The target was a eukaryotic DOPA 4,5-dioxygenase.

Target sequence: MSSDRLMPSKFEAPVRSYDVHVYFFHTDEENTKIAMELRDEIIRTFPDMIVYKLWTSPIGPHPVGMFEVDLKTPAEFALFVPWLNLRRRGLSALIHPNTGFPLLDHTQNALWLGEKFPLITSCLQQEDDHYGF

Starting nanobody, numbered sequentially along the chain: EVQLVESGGGLVQPGGSLRLSCAASGFTSRILEIGWFRQAPGQEREFVALIVIKKGPTDYSDSARGRFTISRDNAKNTVYLQMNSLKPEDTGVYFCAAIAFPPLGGYEDYDYWGQGTQVTVSS

Predicted complex (target, then binder):
Amino acid sequence: MSSDRLMPSKFEAPVRSYDVHVYFFHTDEENTKIAMELRDEIIRTFPDMIVYKLWTSPIGPHPVGMFEVDLKTPAEFALFVPWLNLRRRGLSALIHPNTGFPLLDHTQNALWLGEKFPLITSCLQQEDDHYGF
Amino acid sequence: EVQLVESGGGLVQPGGSLRLSCAASGFTSRILEIGWFRQAPGQEREFVALIVIKKGPTDYSDSARGRFTISRDNAKNTVYLQMNSLKPEDTGVYFCAAIAFPPLGGYEDYDYWGQGTQVTVSS
């Protein structure tokens, strides 16, 4: 039985969660297939994690195709990130917090597995409207 | 668990506009994505638009792109479909549908459906 100090149920403020974006070259059929298969493996391995649809074209700040996994708790972060690092099949992944400051979260606060991709940051707000109520 | 209720349908002339509403209730915090679908008599149900609720991205069918806009109002747990430049071929029953967590999210299947609202475009 873990104490809250060792494995808290929530991230420490200002971090509300982490987003993981797994990138693939959406114009390449084989690379897209690799991403689809990895996404399927993630869903099977981590049935309690939220996994979003695969985007086969750039959206928002993402310069290529991607799919997203939400890490809602420190326990999910601790399970998923080391696993993904060994199982990402050569795909790059962005891991960024959600602190209410999307631009900083995708740049200064970001972690990368594999090759870092240049993000399209012009669409990122310095302060999140949702966080500001 | 999740209930969806559509409203805003009606009779409109070609070139007119309508705004459909999809009001969500129940475990709305579990909703990941809401889509709009439509079905004309004697035809299969077809995709119109979707919005990834917590993230914001949208997607549209070819027939909807440029004429329809999907949006959300988080305070009201409501998603809207603004339909402009309506054509007779847009006639049908419009359904909203939701993907919610759990289940596994990887199936791309909409688990919850509203009852539909009729849109009729005729001269």
């Amino acid at each position: 039985m873990s104490s809250d100090r060792l494995m808290p149920s929530k991230f420490e403020a200002p971090v509300r969660s982490y987003d993981v974006h797994v990138y693939f070259f959406h114009t390449d059929e084989e690379n897209t297939k690799i991403a689809m298969e990895l996404r399927d493996e993630i869903i099977r391995t981590f049935p309690d994690m939220i996994v979003y649809k695969l985007w086969t074209s750039p959206i928002g700040p993402h310069p290529v195709g991607m799919f997203e996994v939400d890490l809602k708790t420190p326990a999910e972060f601790a399970l998923f990130v080391p696993w993904l690092n060994l199982r990402r099949r050569g795909l790059s992944a962005l891991i960024h917090p959600n602190t209410g400051f999307p631009l900083l979260d995708h740049t200064q606060n970001a972690l990368w597995l594999g090759e870092k991709f240049p993000l399209i940051t012009s669409c990122l707000q310095q302060e999140d409207d949702h966080y500001g109520f | 668990e999740v209930q969806l209720v559509e409203s805003g349908g009606g009779l409109v002339q070609p070139g007119g506009s309508l705004r459909l509403s999809c009001a969500a209730s129940g475990f709305t915090s579990r909703i990941l994505e809401i889509g709009w679908f439509r079905q004309a008599p004697g035809q299969e149900r077809e995709f119109v638009a979707l919005i990834v609720i917590k993230k914001g991205p949208t997607d549209y069918s070819d027939s909807a792109r440029g004429r329809f806009t999907i949006s959300r109002d988080n305070a009201k747990n409501t998603v809207y479909l603004q339909m402009n430049s309506l054509k007779p071929e847009d006639t049908g029953v419009y359904f909203c549908a939701a993907i919610a967590f759990p289940p596994l999210g990887g199936y791309e299947d909409y688990d919850y459906w509203g009852q539909g609202t009729q849109v009729t475009v005729s001269s």

The structures were computed rather than measured, as was every verdict on whether a change strengthened, weakened or maintained binding.

## Mutant 1: F101N

F101N, in the binder's CDR3 loop, was strongly disfavored by the calculation. In the starting parent, Phe101 lay against the target's Asp48, Met49 and Ile50. With asparagine, the binder could not be placed reliably on the target. A small polar amide was probably a poor substitute for a broad nonpolar ring.

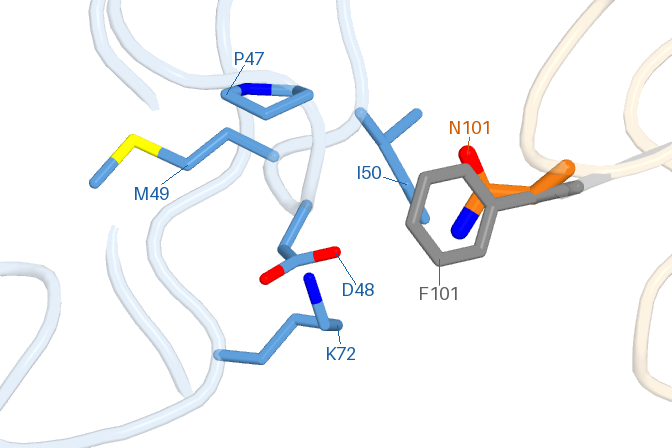
F101N laid onto the parent's pose, with the old side chain gray, the new one orange, and target residues including Asp48, Met49 and Ile50 blue. The close-ups each come from a single predicted structure, whose polar contacts are dashed; the text counts only contacts that most of the models share.

## Mutant 2: F101V

Valine at the same position, F101V, was expected to hurt badly. No dependable binding arrangement emerged. Valine is nonpolar but short and branched, which suggested that hydrophobic character alone could not replace the ring's reach across the target's Asp48 to Ile50.

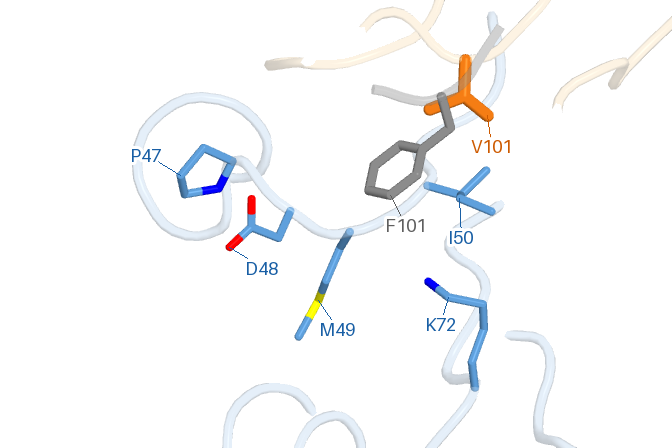
F101V beside the target's Asp48, Met49 and Ile50.

## Mutant 3: F101S

The F101S change was also heavily disfavored, and the binder's placement was again uncertain. Serine's small, polar side chain presumably offered little to the target loop that phenylalanine had covered.

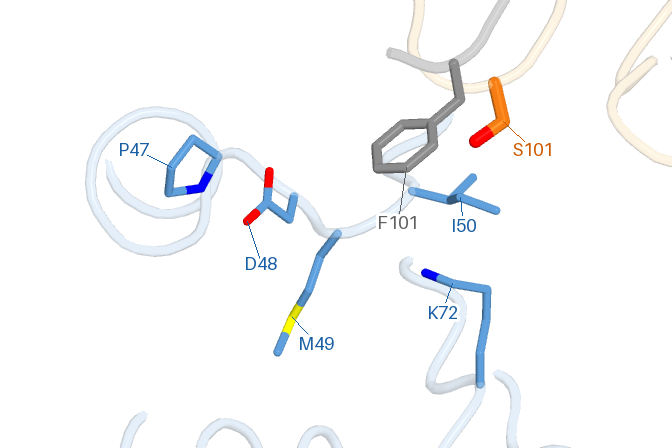
F101S with the target's Pro47 through Ile50.

## Mutant 4: K54N

K54N, in CDR2, was favored by the calculation and became the new parent. Lys54 had only grazed the target's Tyr52, whereas Asn54 hydrogen-bonded to the backbone of the target's Gly132 and Phe133. A short amide can both donate and accept hydrogen bonds, which may explain its fit against a loop backbone.

Elsewhere, the binder's Glu33 gained a salt bridge to target Lys53, its Asn74 a hydrogen bond to the backbone of target His130, and its Val79 contact with target Phe133.

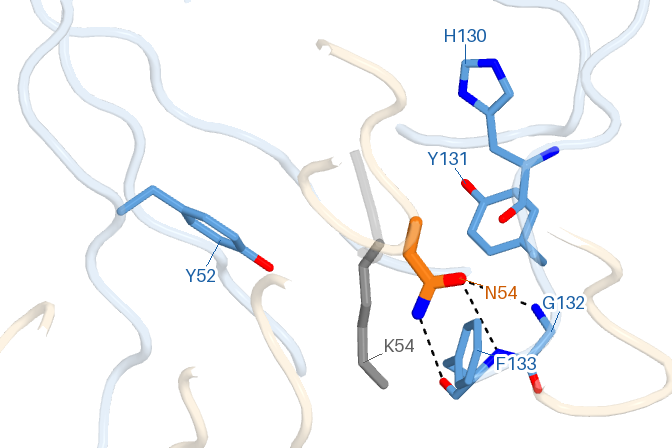
K54N near the target's Tyr52, His130, Gly132 and Phe133.

## Mutant 5: F101G

Made on the Asn54 parent, F101G was expected to hurt severely. Glycine removed the side chain that had rested on the target's Asp48, Met49 and Ile50, and no trustworthy complex was predicted. Lost packing was the likely cause, perhaps compounded by a more flexible CDR3.

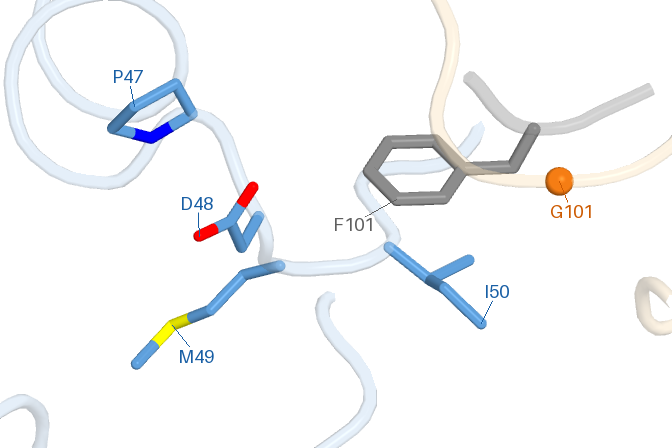
F101G alongside the target's Pro47 through Ile50.

## Mutant 6: L50I

The CDR2 change L50I was strongly disfavored. The binder's Leu50 had made only glancing contact with the target's Lys53 and Trp55, yet its isomer left the binding orientation unresolved. The contacts did not explain so large an effect. Isoleucine branches closer to the backbone and might have disturbed the nanobody's own packing.

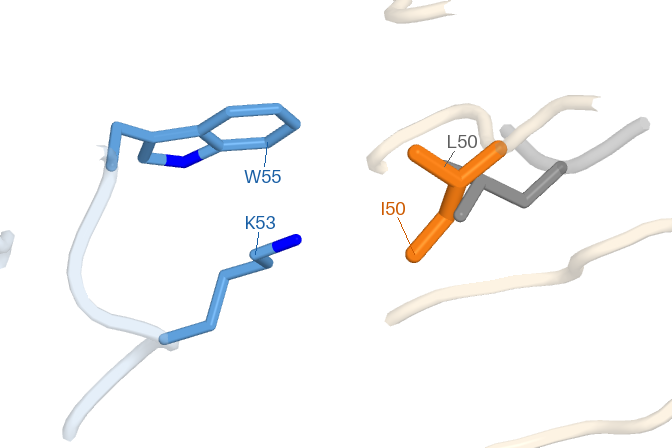
L50I next to the target's Lys53 and Trp55.

## Mutant 7: I53P

I53P, also in CDR2, was expected to help greatly, and it joined K54N in the parent. Isoleucine and proline both packed against the target's Phe133, so the contact differences lay elsewhere. The binder's Arg30 gained packing with target Ile50, a hydrogen bond to target Tyr52 and a salt bridge to target Asp70.

In exchange, the binder's Leu32 left target Ile50, its Glu33 lost the salt bridge to target Lys53, and its Asn54 lost the hydrogen bond to target Gly132. Proline restricts the backbone, and it may have shaped CDR2 so that neighboring CDR1 could settle more favorably.

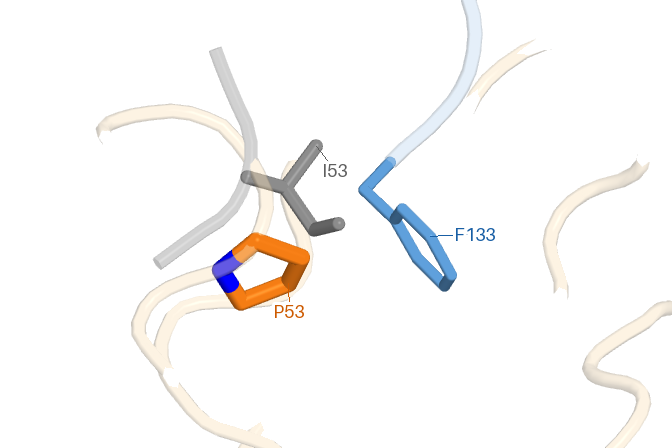
I53P with the target's Phe133.

## Mutant 8: F101W

Tryptophan in CDR3, F101W, was disfavored relative to the new parent. The larger ring kept contact with the target's Met49 and Ile50 but traded Asp48 for Val51. The binder's Glu33 regained its salt bridge to target Lys53, its Leu50 lost packing against that lysine, and its Tyr107 gained a hydrogen bond to the backbone of target Val51. Tryptophan apparently covered this surface, but fitted it less well than phenylalanine.

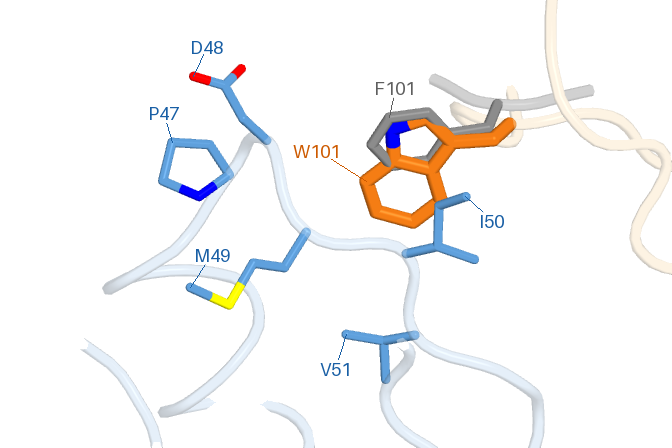
F101W beside the target's Asp48, Met49, Ile50 and Val51.

## Mutant 9: K55Y

K55Y, in CDR2, was expected to hurt considerably. Lys55 had formed salt bridges with the target's Asp19, Glu68 and Asp70 while lying against its Tyr52 and Glu68. Tyrosine managed only a hydrogen bond and packing with Glu68. A neutral ring probably could not replace a positive charge amid these acidic strand residues.

Other contacts rearranged too. The binder's Glu33 formed a salt bridge with target Lys53, and its Leu50 moved from that lysine to target Trp55. Its Tyr107 exchanged packing on target Ile43 and Val51 for a hydrogen bond to the Val51 backbone.

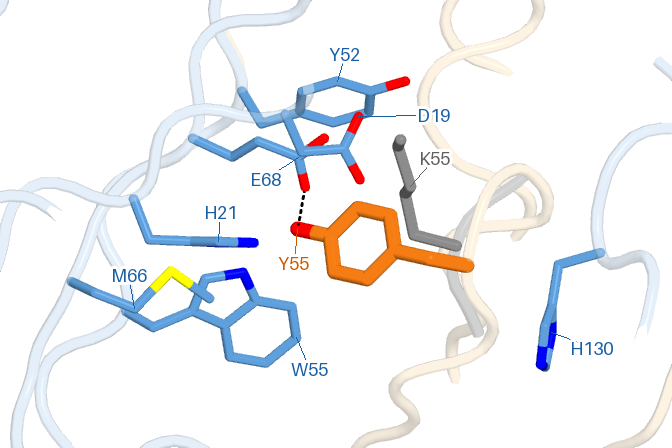
K55Y among the target's Asp19, Tyr52, Trp55 and Glu68.

## Mutant 10: P53M

Replacing the CDR2 proline with methionine, P53M, was strongly disfavored by the calculation. Met53 still touched the target's Phe133 and added packing and a backbone-to-backbone hydrogen bond with Gly132. The binder's Ala24, Arg30 and Val52 gained contact with target Phe133, Tyr131 and Trp55, respectively. However, its Glu33 and Leu50 no longer packed against target Lys53, nor its Lys55 against target Tyr52. The new contacts seemingly mattered less than these losses or proline's hold on the loop.

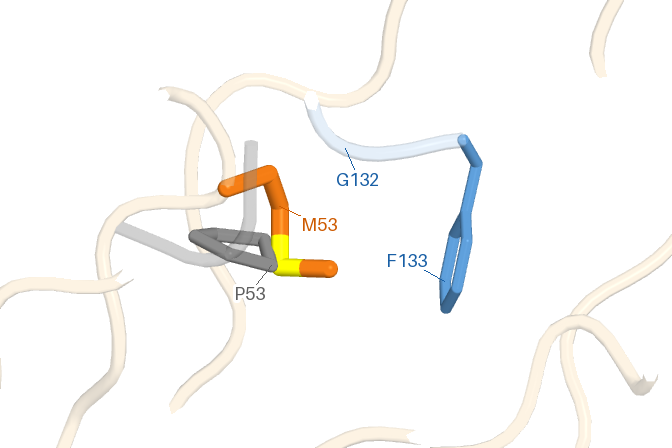
P53M near the target's Gly132 and Phe133.

## Mutant 11: P53W

P53W was likewise expected to hurt a great deal. Trp53 found no stable partner on the target, and the binder shifted. Its Leu32 returned to target Ile50, while its Arg30 lost its interactions with target Ile50, Tyr52 and Asp70. This fitted the idea that compact, rigid proline helped position other residues.

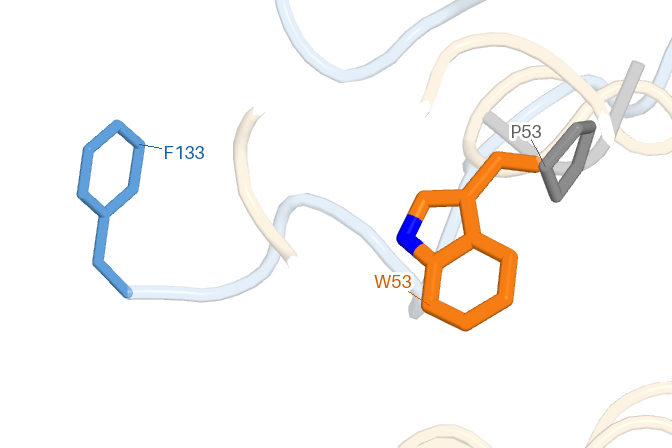
P53W shown with the target's Phe133.

## Mutant 12: R30K

In CDR1, R30K was disfavored. Lysine retained the packing against target Ile50 but lacked arginine's hydrogen bond to target Tyr52 and salt bridge to target Asp70. The binder's Asn54 picked up a hydrogen bond and packing with Tyr52, without making up the difference. Positive charge alone seemed insufficient, perhaps because bridging these partners took arginine's longer reach and forked tip.

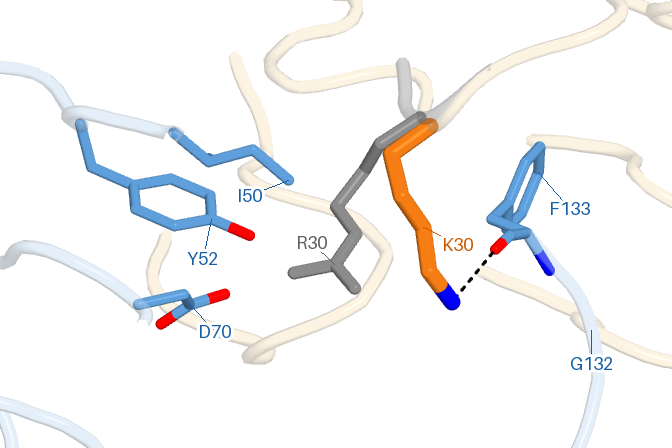
R30K beside the target's Ile50, Tyr52 and Asp70.

## Mutant 13: R30S

Shortening the same side chain, R30S, was expected to hurt. Serine scarcely reached the target's Ile50 and made neither polar link to Tyr52 or Asp70. Its hydroxyl can form hydrogen bonds, but probably sat too far away.

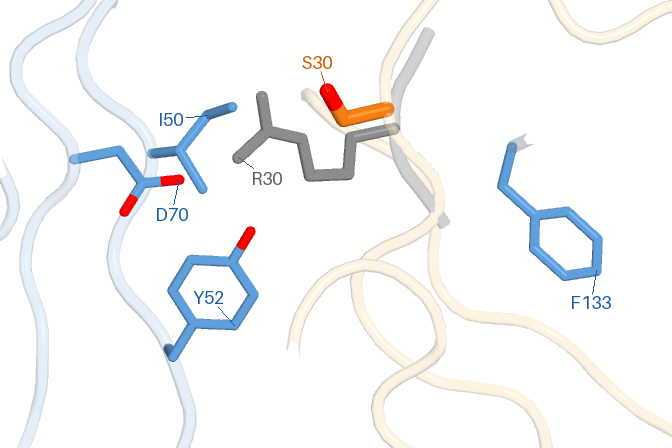
R30S with the target's Ile50, Tyr52 and Asp70.

## Mutant 14: R30M

R30M was disfavored by the calculation as well. Methionine lay against the target's Ile50 as arginine had, but the bonds to Tyr52 and Asp70 disappeared. The binder's Glu33 also lost contact with target Lys53. Taken together, the changes at this position suggested that arginine's length and charged end group both mattered.

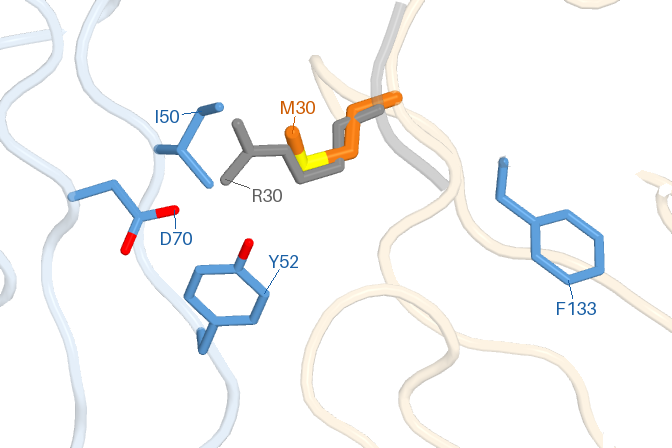
R30M near the target's Ile50, Tyr52 and Asp70.

## Mutant 15: F101Y

Adding a hydroxyl to the CDR3 ring, F101Y, was expected to hurt sharply. Tyr101 hydrogen-bonded to the backbone of target Met49 and stayed against Ile50, but no longer packed with Asp48 or Met49. The binder's Glu33 gained a salt bridge to target Lys53, while its Leu50 and Tyr107 lost packing with target Lys53 and Val51, respectively. Satisfying the hydroxyl may have pulled the ring out of its preferred seat.

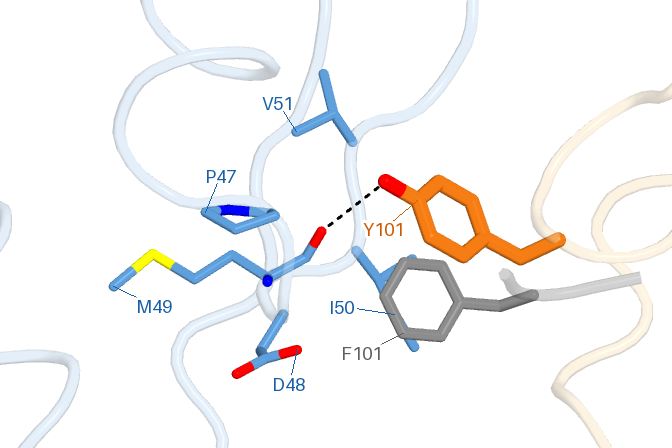
F101Y alongside the target's Asp48, Met49, Ile50 and Val51.

## Mutant 16: P57R

The CDR2 change P57R was heavily disfavored. Pro57 had nestled against the target's Trp55 and Ile59. Arginine instead formed salt bridges with the target's Asp19 and Glu68, and the binder adopted a different orientation. Those acids already paired with the binder's Lys55 in the parent, so the mutant probably gave up useful nonpolar packing for little return.

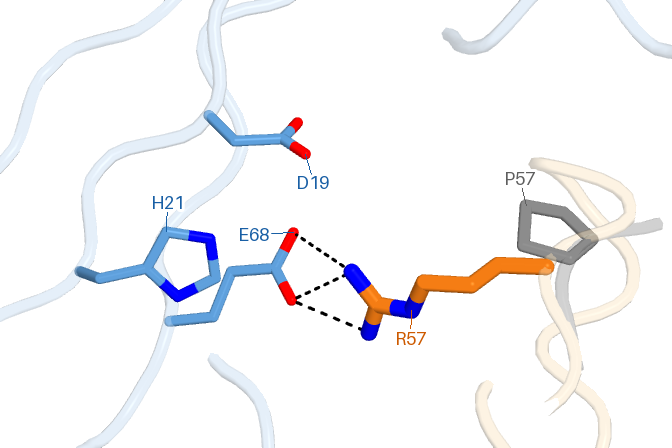
P57R with the parent binder laid onto the new pose, near the target's Asp19, His21 and Glu68.

## What the predictions favored

The best design overall was mutant 7, carrying I53P and K54N. It was strongly favored over the start, with moderate confidence in its predicted interface.

Best sequence: EVQLVESGGGLVQPGGSLRLSCAASGFTSRILEIGWFRQAPGQEREFVALIVPNKGPTDYSDSARGRFTISRDNAKNTVYLQMNSLKPEDTGVYFCAAIAFPPLGGYEDYDYWGQGTQVTVSS

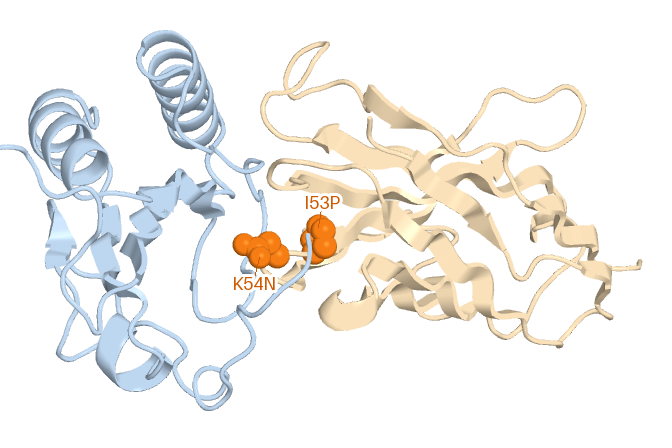
The whole complex, with the target pale blue, the binder pale orange, and the binder's Pro53 and Asn54 side chains as orange spheres.

The predictions favored phenylalanine at binder position 101, covering the target's Asp48 to Ile50, and lysine at 55, facing its acidic Asp19, Glu68 and Asp70. Arginine at 30 linked target Ile50, Tyr52 and Asp70, while proline at 57 suited target Trp55 and Ile59.

Near the target's terminal Phe133, the preference was for rigid proline at binder position 53 and a short amide at 54. The binder's Phe27, Ile31, Ile34, Asn74, Asn77 and Val79 also surrounded that residue, although none was varied.

The calculations argued against small residues or other aromatic rings at binder position 101, methionine or tryptophan at 53, and lysine, serine or methionine at 30. They also discouraged trading the charge at 55 for tyrosine, introducing arginine at 57, or swapping leucine for isoleucine at 50. Overall, predicted binding was best with well-fitted nonpolar side chains on the target's loops and precisely placed positive charges at its acidic cluster.